Fitting a minibinder to ribosomal protein L22

A tyrosine juts from a helix of this target, surrounded by arginines, a lysine and a few hydrophobic side chains. The protein is 60S ribosomal protein L22 from a Nitrososphaerales archaeon, possibly just one domain of it.

Target sequence: MKKAEDGLITIKMNELKDLTQNLASFLKERVGVEASVQDDKVMVSKGGRSEMTARRLKVYLKRFLYLQGLRRKYRVLVKGGEMNLVKLKEEVKVS

Starting minibinder, 63 residues: QYEAEKFSKEEIKLVEKLFDKNLDFKDSMFEYFAEKNGGNKEGGLKALSIIDSIALKYIKKNQ

Modelled complex:
Amino acid sequence: MKKAEDGLITIKMNELKDLTQNLASFLKERVGVEASVQDDKVMVSKGGRSEMTARRLKVYLKRFLYLQGLRRKYRVLVKGGEMNLVKLKEEVKVS
Amino acid sequence: QYEAEKFSKEEIKLVEKLFDKNLDFKDSMFEYFAEKNGGNKEGGLKALSIIDSIALKYIKKNQ
Repeated sequence: MKKAEDGLITIKMNELKDLTQNLASFLKERVGVEASVQDDKVMVSKGGRSEMTARRLKVYLKRFLYLQGLRRKYRVLVKGGEMNLVKLKEEVKVS
Repeated sequence: QYEAEKFSKEEIKLVEKLFDKNLDFKDSMFEYFAEKNGGNKEGGLKALSIIDSIALKYIKKNQ
């Protein structure tokens, strides 16, 4: 028997909170993952057959930013197990 | 809404399932085509369409 509820990844929309529902819809319809909205956050389930990790989710978030025309203004950062869509402030180190 | 979308929801699901097992390839292809076509919203839309077309040809060929 396994415990099912420790597998959520939180996406903080921050200044993009108006796009919260758009992101959740993109993740559900295009990617096929369980996503829900809580305030200005999107909660993504790690469960299912294909393990959803922050690394995998980052790929989809970058795609979403491109589709919104925001890829060059915003970046996906992973901090403390949470993902953040943050606006660039001129000190972004590009790898 | 993706204006250039020509594929059914079922076909899109197959494409995403294909790329689930090859995440680095998918990321590299999308970034390449998006940047090649402007690195903006229009570039991202073109990248999505190109990648969907390639993946669906592959899927159909292997069915």

That tyrosine is the target's Y66, and the binder's second helix initially lay against it while acidic binder residues paired with the surrounding positive charges. A script made each mutant by applying swaps to the best design so far, called the parent. All structures and binding effects here came from a prediction model, and none was measured in a lab.

N22->D/D52->Y was predicted to be helpful and became the parent. On the binder's third helix, position 52 traded a salt bridge with target R30 for a hydrogen bond to it, while loop position 22 made no lasting contact either way. Binder L23 also settled against target R55. Neither swap can be credited alone.

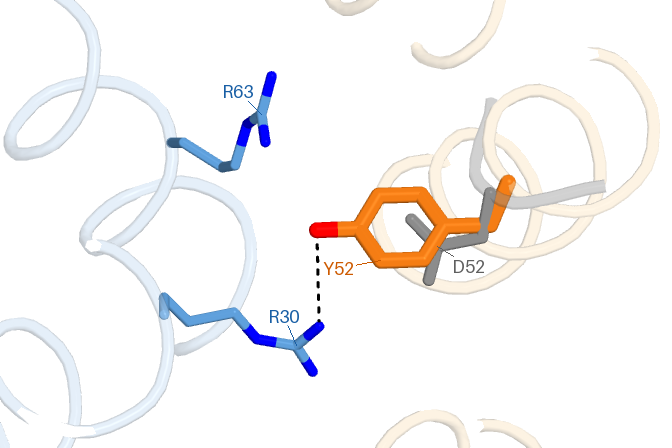
D52->Y beside target R30 and R63, with the old side chain gray, the new one orange and target residues blue. Each close-up shows one of several predicted models, with close polar atoms joined by dashes; the text goes by what most predictions agree on, which may be fewer bonds.

E16->N/K17->P was computed to be strongly unfavorable, and the model could not place the mutant reliably. E16, on the first helix, had formed a salt bridge with target R63 and a hydrogen bond with target Y60. Asparagine lacks its charge, and proline at the noncontacting position 17 may have disrupted the helix.

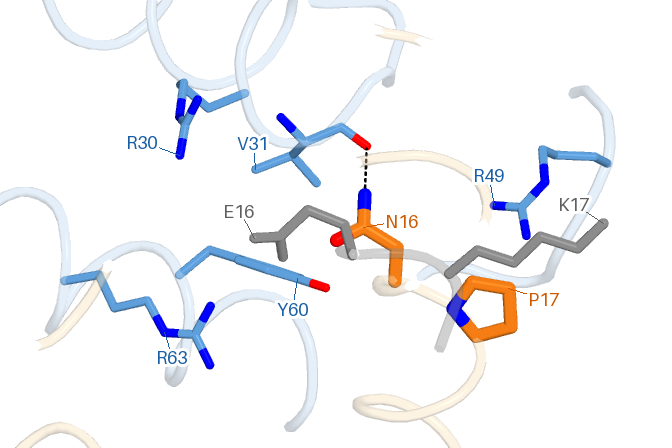
E16->N/K17->P near target R30, Y60 and R63.

With K9->L/E16->L, the modelled interface deteriorated sharply, again leaving no trustworthy binding mode. K9 had no regular partner, so suspicion fell on E16: leucine can supply neither its salt bridge nor its hydrogen bond.

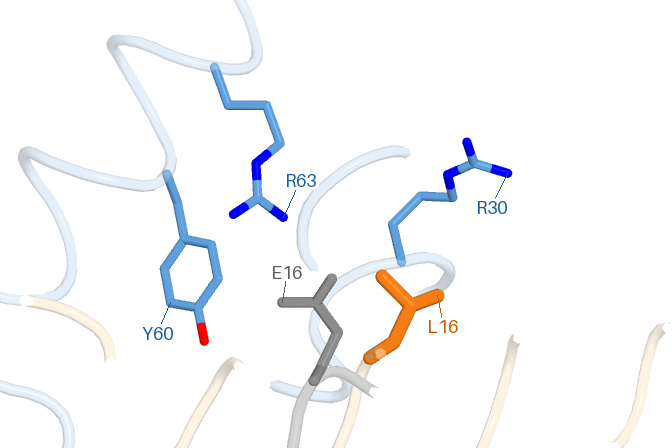
E16->L with target R30, Y60 and R63.

E3->F/K26->F/F30->L/E31->M was expected to hurt badly, and its placement was uncertain. Loop residue E3 had only grazed target R30, but the other swaps rewrote the second helix. There K26 had hydrogen-bonded to target Y60, F30 had rested on target R63 and Y66, and E31 had paired with target R71. Any of these losses could have mattered.

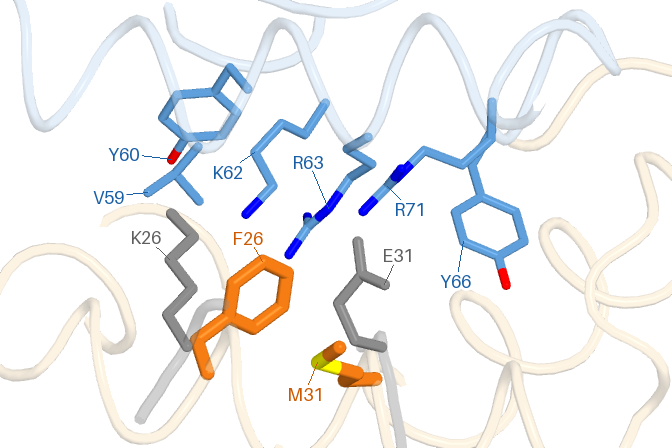
K26->F and E31->M overlaid on the parent's pose, near target V59, Y60, Y66 and R71.

F30->M/E31->D was predicted to be very harmful, with no dependable complex to inspect. Methionine removed the flat ring that had suited target R63 and Y66. Aspartate kept the charge at 31, but may have been too short to reach target R71.

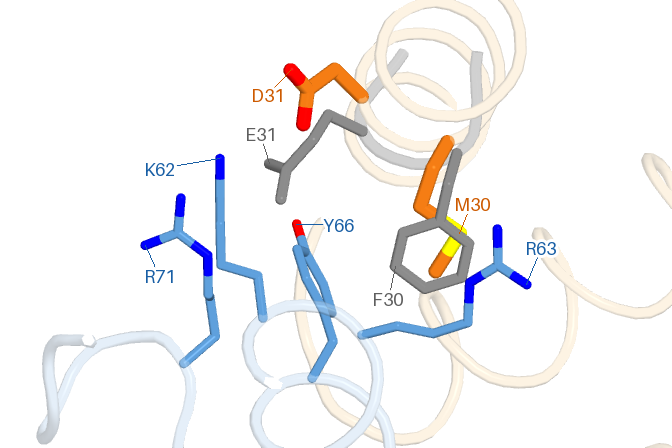
F30->M/E31->D overlaid on the parent's pose, with target R63, Y66 and R71.

D20->E/E31->R was also computed to be highly unfavorable, and the binder found no convincing position. Lengthening D20 on the first helix may have upset its salt bridge with target R56. Arginine at 31 put a positive charge where target K62 and R71 would probably repel it.

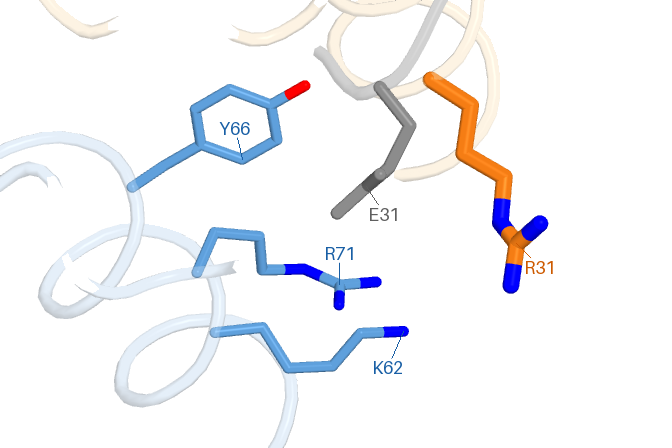
E31->R overlaid on the parent's pose, beside target K62, Y66 and R71.

I12->S/G39->A was expected to hurt, though less severely. S12, on the first helix, gained a hydrogen bond to target R30, and loop residue A39 leaned on target R72 while keeping its backbone hydrogen bond there. However, binder E16 lost target Y60 and binder L23 lost target R55, so the local gains may have come with a less suitable overall fit.

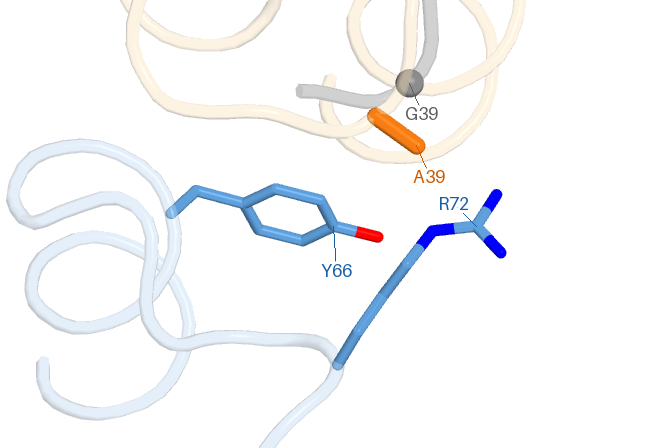
G39->A next to target Y66 and R72.

For L18->Q/E31->M/L45->K/L48->E, the modelled interface improved, making this the parent. On the third helix, L48 had lain against target R63 and L67. Glutamate kept the L67 contact and formed salt bridges with target R30 and R63, a plausible source of the gain. M31 gave up the pairing with target R71 but nestled against target K62 and Y66. K45 largely withdrew from target L67, and position 18 stayed out of contact.

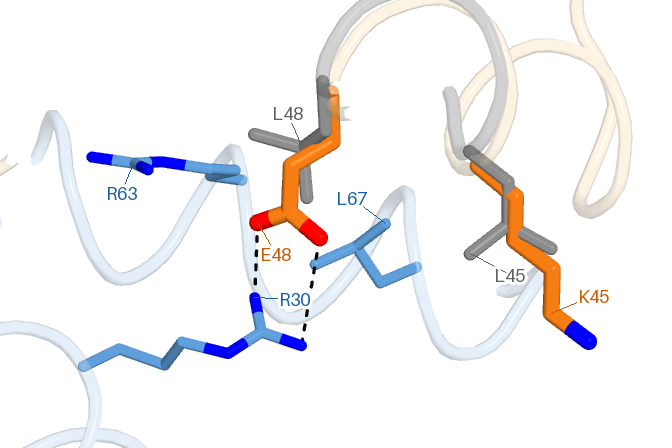
L48->E and L45->K with target R30, R63 and L67.

A4->L/K6->E was computed to be favorable and was carried forward. In the binder's opening loop, alanine had hardly reached target R30, whereas the longer leucine rested against it. E6, like the lysine before it, had no fixed partner, although its negative charge may have suited this basic surface.

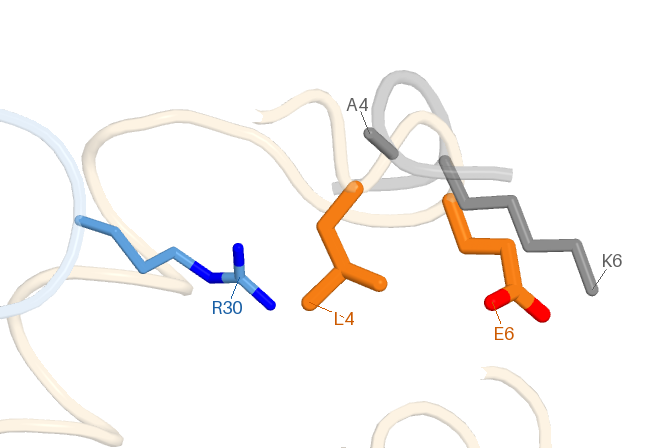
A4->L/K6->E near target R30.

Y2->F/F30->Y was predicted to be very harmful. F2, in the opening loop, retained target F26 and F64 and added target N22, L67 and a backbone hydrogen bond to R30. Y30 still met target R63 and Y66. Binder M31 slipped off Y66 and binder K41 left target G69, but the contacts did not explain so large a setback.

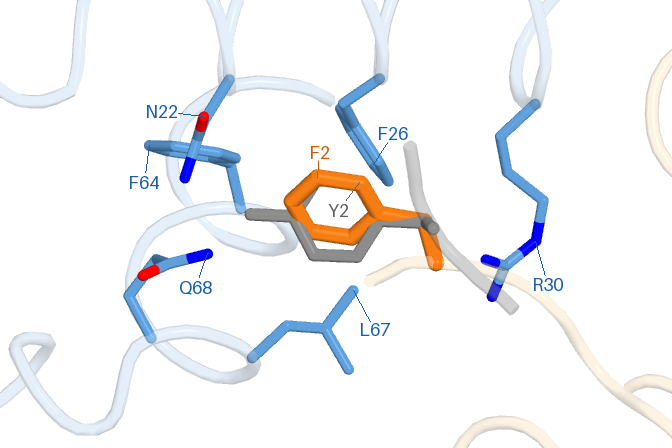
Y2->F among target N22, F26, R30, F64 and L67.

D24->W/G39->E/G44->F/Y52->D was expected to hurt greatly, and no reliable arrangement emerged. Tryptophan removed the second helix's salt bridge with target R55. Both glycines had sat at the fringe of target Y66, where larger side chains may not have fitted, and Y52 had only brushed target R30 and R63.

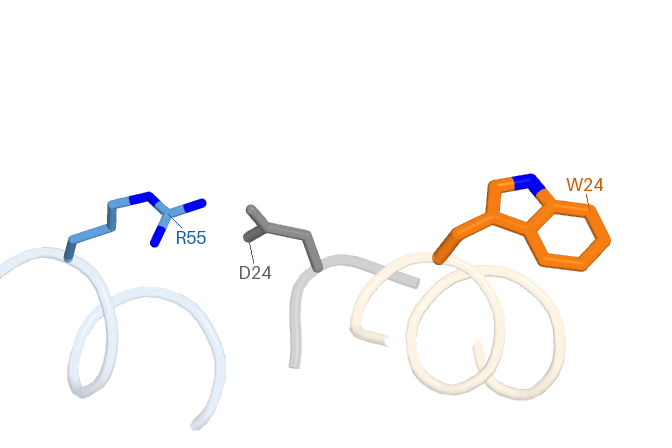
D24->W overlaid on the parent's pose, beside target R55.

E6->K/Y52->D made the modelled interface deteriorate steeply, leaving the binder's position unresolved. Both swaps restored starting residues and undid parts of earlier gains. With E6 making no lasting contact and Y52 only skimming target R30 and R63, the contacts offered little explanation.

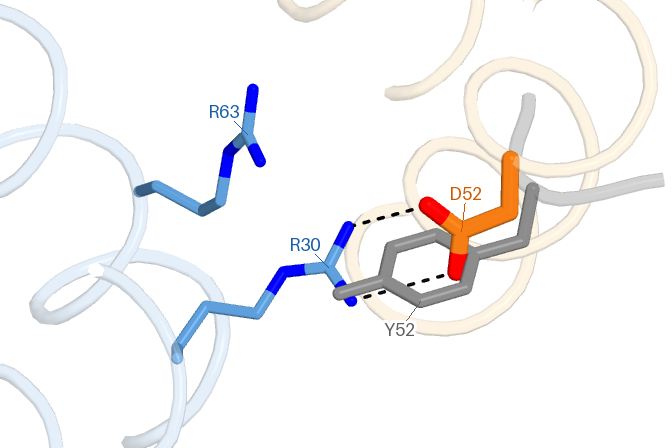
Y52->D near target R30 and R63.

K26->F/K57->R was predicted to be helpful and gave a new parent. By now neither position, on the second and third helices respectively, held on to the target before or after the swap. Binder M31 regained target K62 and binder E35 recovered its salt bridge with target R72, suggesting an indirect effect. F26 and M31 had both appeared in an earlier rejected mutant, so a poor group result need not condemn every swap in it.

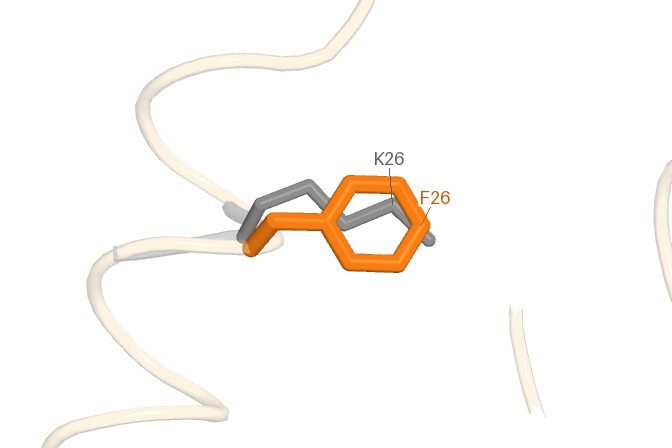
K26->F, with no target residue close enough to be drawn.

Q1->S/S28->K was predicted to be harmless but brought no real gain, so the parent stayed. Neither the binder's first residue nor position 28 on its second helix engaged the target consistently in either form.

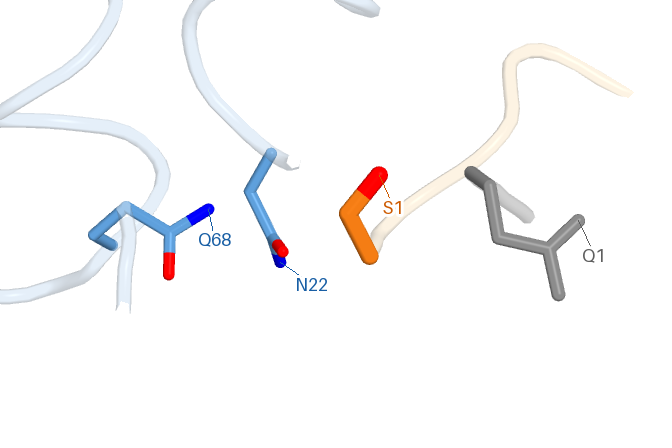
Q1->S with target N22 and Q68.

E6->N/Q18->V/E35->D/Y52->D was computed to be strongly unfavorable. At position 35 on the second helix, the shorter aspartate still hydrogen-bonded to target Y66 but lost the salt bridge with target R72. D52 replaced a hydrogen bond to target R30 with a salt bridge, while positions 6 and 18 remained uninvolved. Binder L4 left R30, and binder E16 and F19 left target R63, which may have outweighed the new pairings.

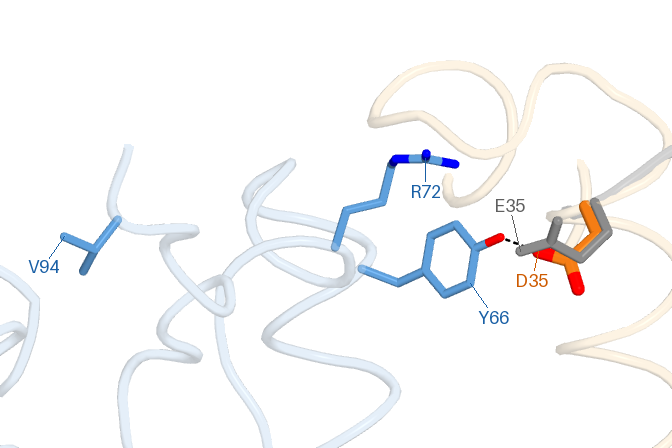
E35->D beside target Y66, R72 and V94.

E16->W/N40->V was expected to hurt severely, and the model gave no credible placement. E16 had lain against target R30 and V31 and paired with R63, whereas loop residue N40 had scarcely met target Y66. Bulky, neutral tryptophan was the latest replacement for E16 to accompany a large setback, pointing to a need for the acid.

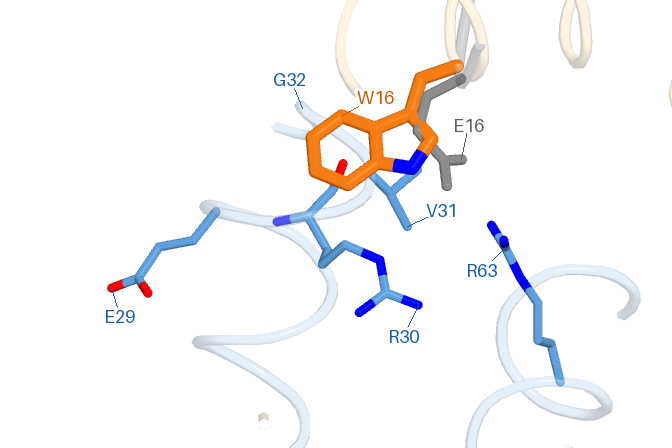
E16->W overlaid on the parent's pose, with target R30, V31 and R63.

With E3->D/G39->L/K41->Y/E48->Y, the modelled interface deteriorated greatly and the docking became uncertain. Tyrosine could not reproduce E48's salt bridges with target R30 and R63. E3 had been peripheral, but G39's backbone had bonded to target R72 and K41, on the third helix, had rested on target Q68 and G69, so added bulk there may also have contributed.

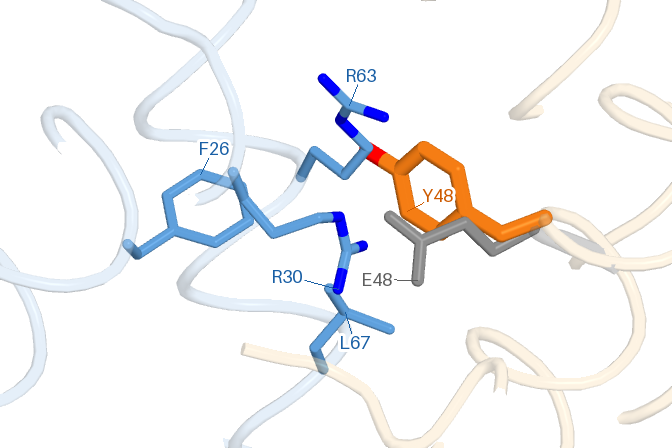
E48->Y overlaid on the parent's pose, among target F26, R30, R63 and L67.

D20->E/N37->Y/G44->A/E48->L was predicted to be very harmful, with no well-defined complex. Leucine removed E48's charge, and the longer acid at 20 may have misaligned a salt bridge with target R56 and a hydrogen bond to target Y60. N37 had made no stable contact, and G44 had only skirted target Y66 and L67.

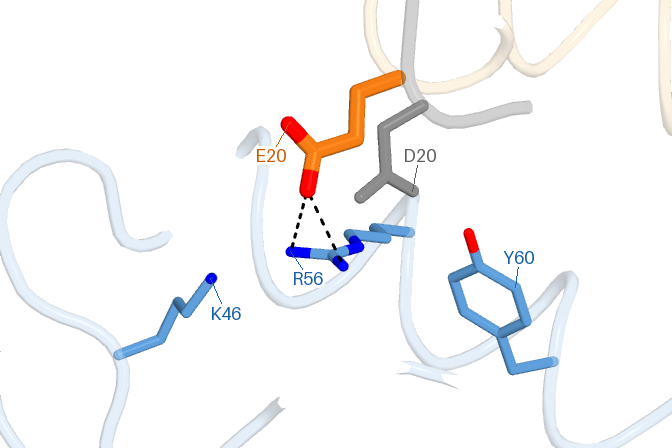
D20->E near target K46, R56 and Y60.

The best design was therefore the K26->F/K57->R mutant, which also carried A4->L, K6->E, L18->Q, N22->D, E31->M, L45->K, L48->E and D52->Y. It was computed to be far more favorable than the start, with a confidently modelled interface.

Final sequence: QYELEEFSKEEIKLVEKQFDKDLDFFDSMFMYFAEKNGGNKEGGKKAESIIYSIALRYIKKNQ

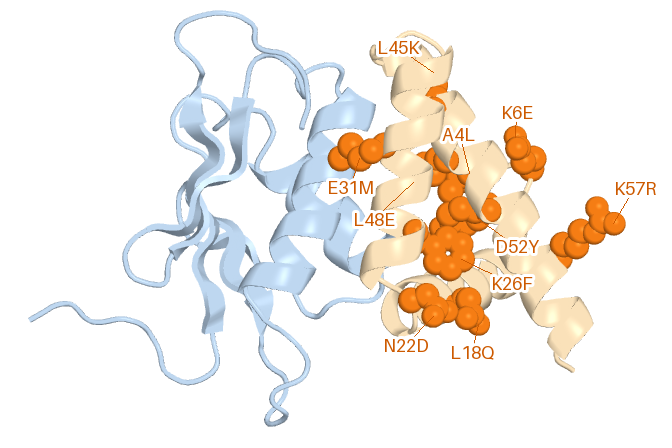
The final complex, with the target pale blue, the binder pale orange and side chains that differ from the start as orange spheres.

For this target, the predictions favored well-placed acids around a hydrophobic center. Binder E16 and E48 paired with target R63, and E48 also with R30. Binder D20, D24, D27 and E35 met target R56, R55, K62 and R72 respectively. In the center, binder F30, M31 and A34 covered target Y66, with binder F19 against target R63 and L23 against target R56 and V59. At target R30, the favored designs offered a leucine at binder position 4 and a hydrogen-bonding tyrosine at 52.

The predictions argued against neutralizing binder E16 or E48, replacing F30, changing the length of D20 or E35, putting arginine at 31, enlarging G39 or G44, and returning Y52 to aspartate. Each of these came with other swaps, so they are patterns rather than isolated effects. Extra contacts, even salt bridges, did not reliably improve the modelled interface.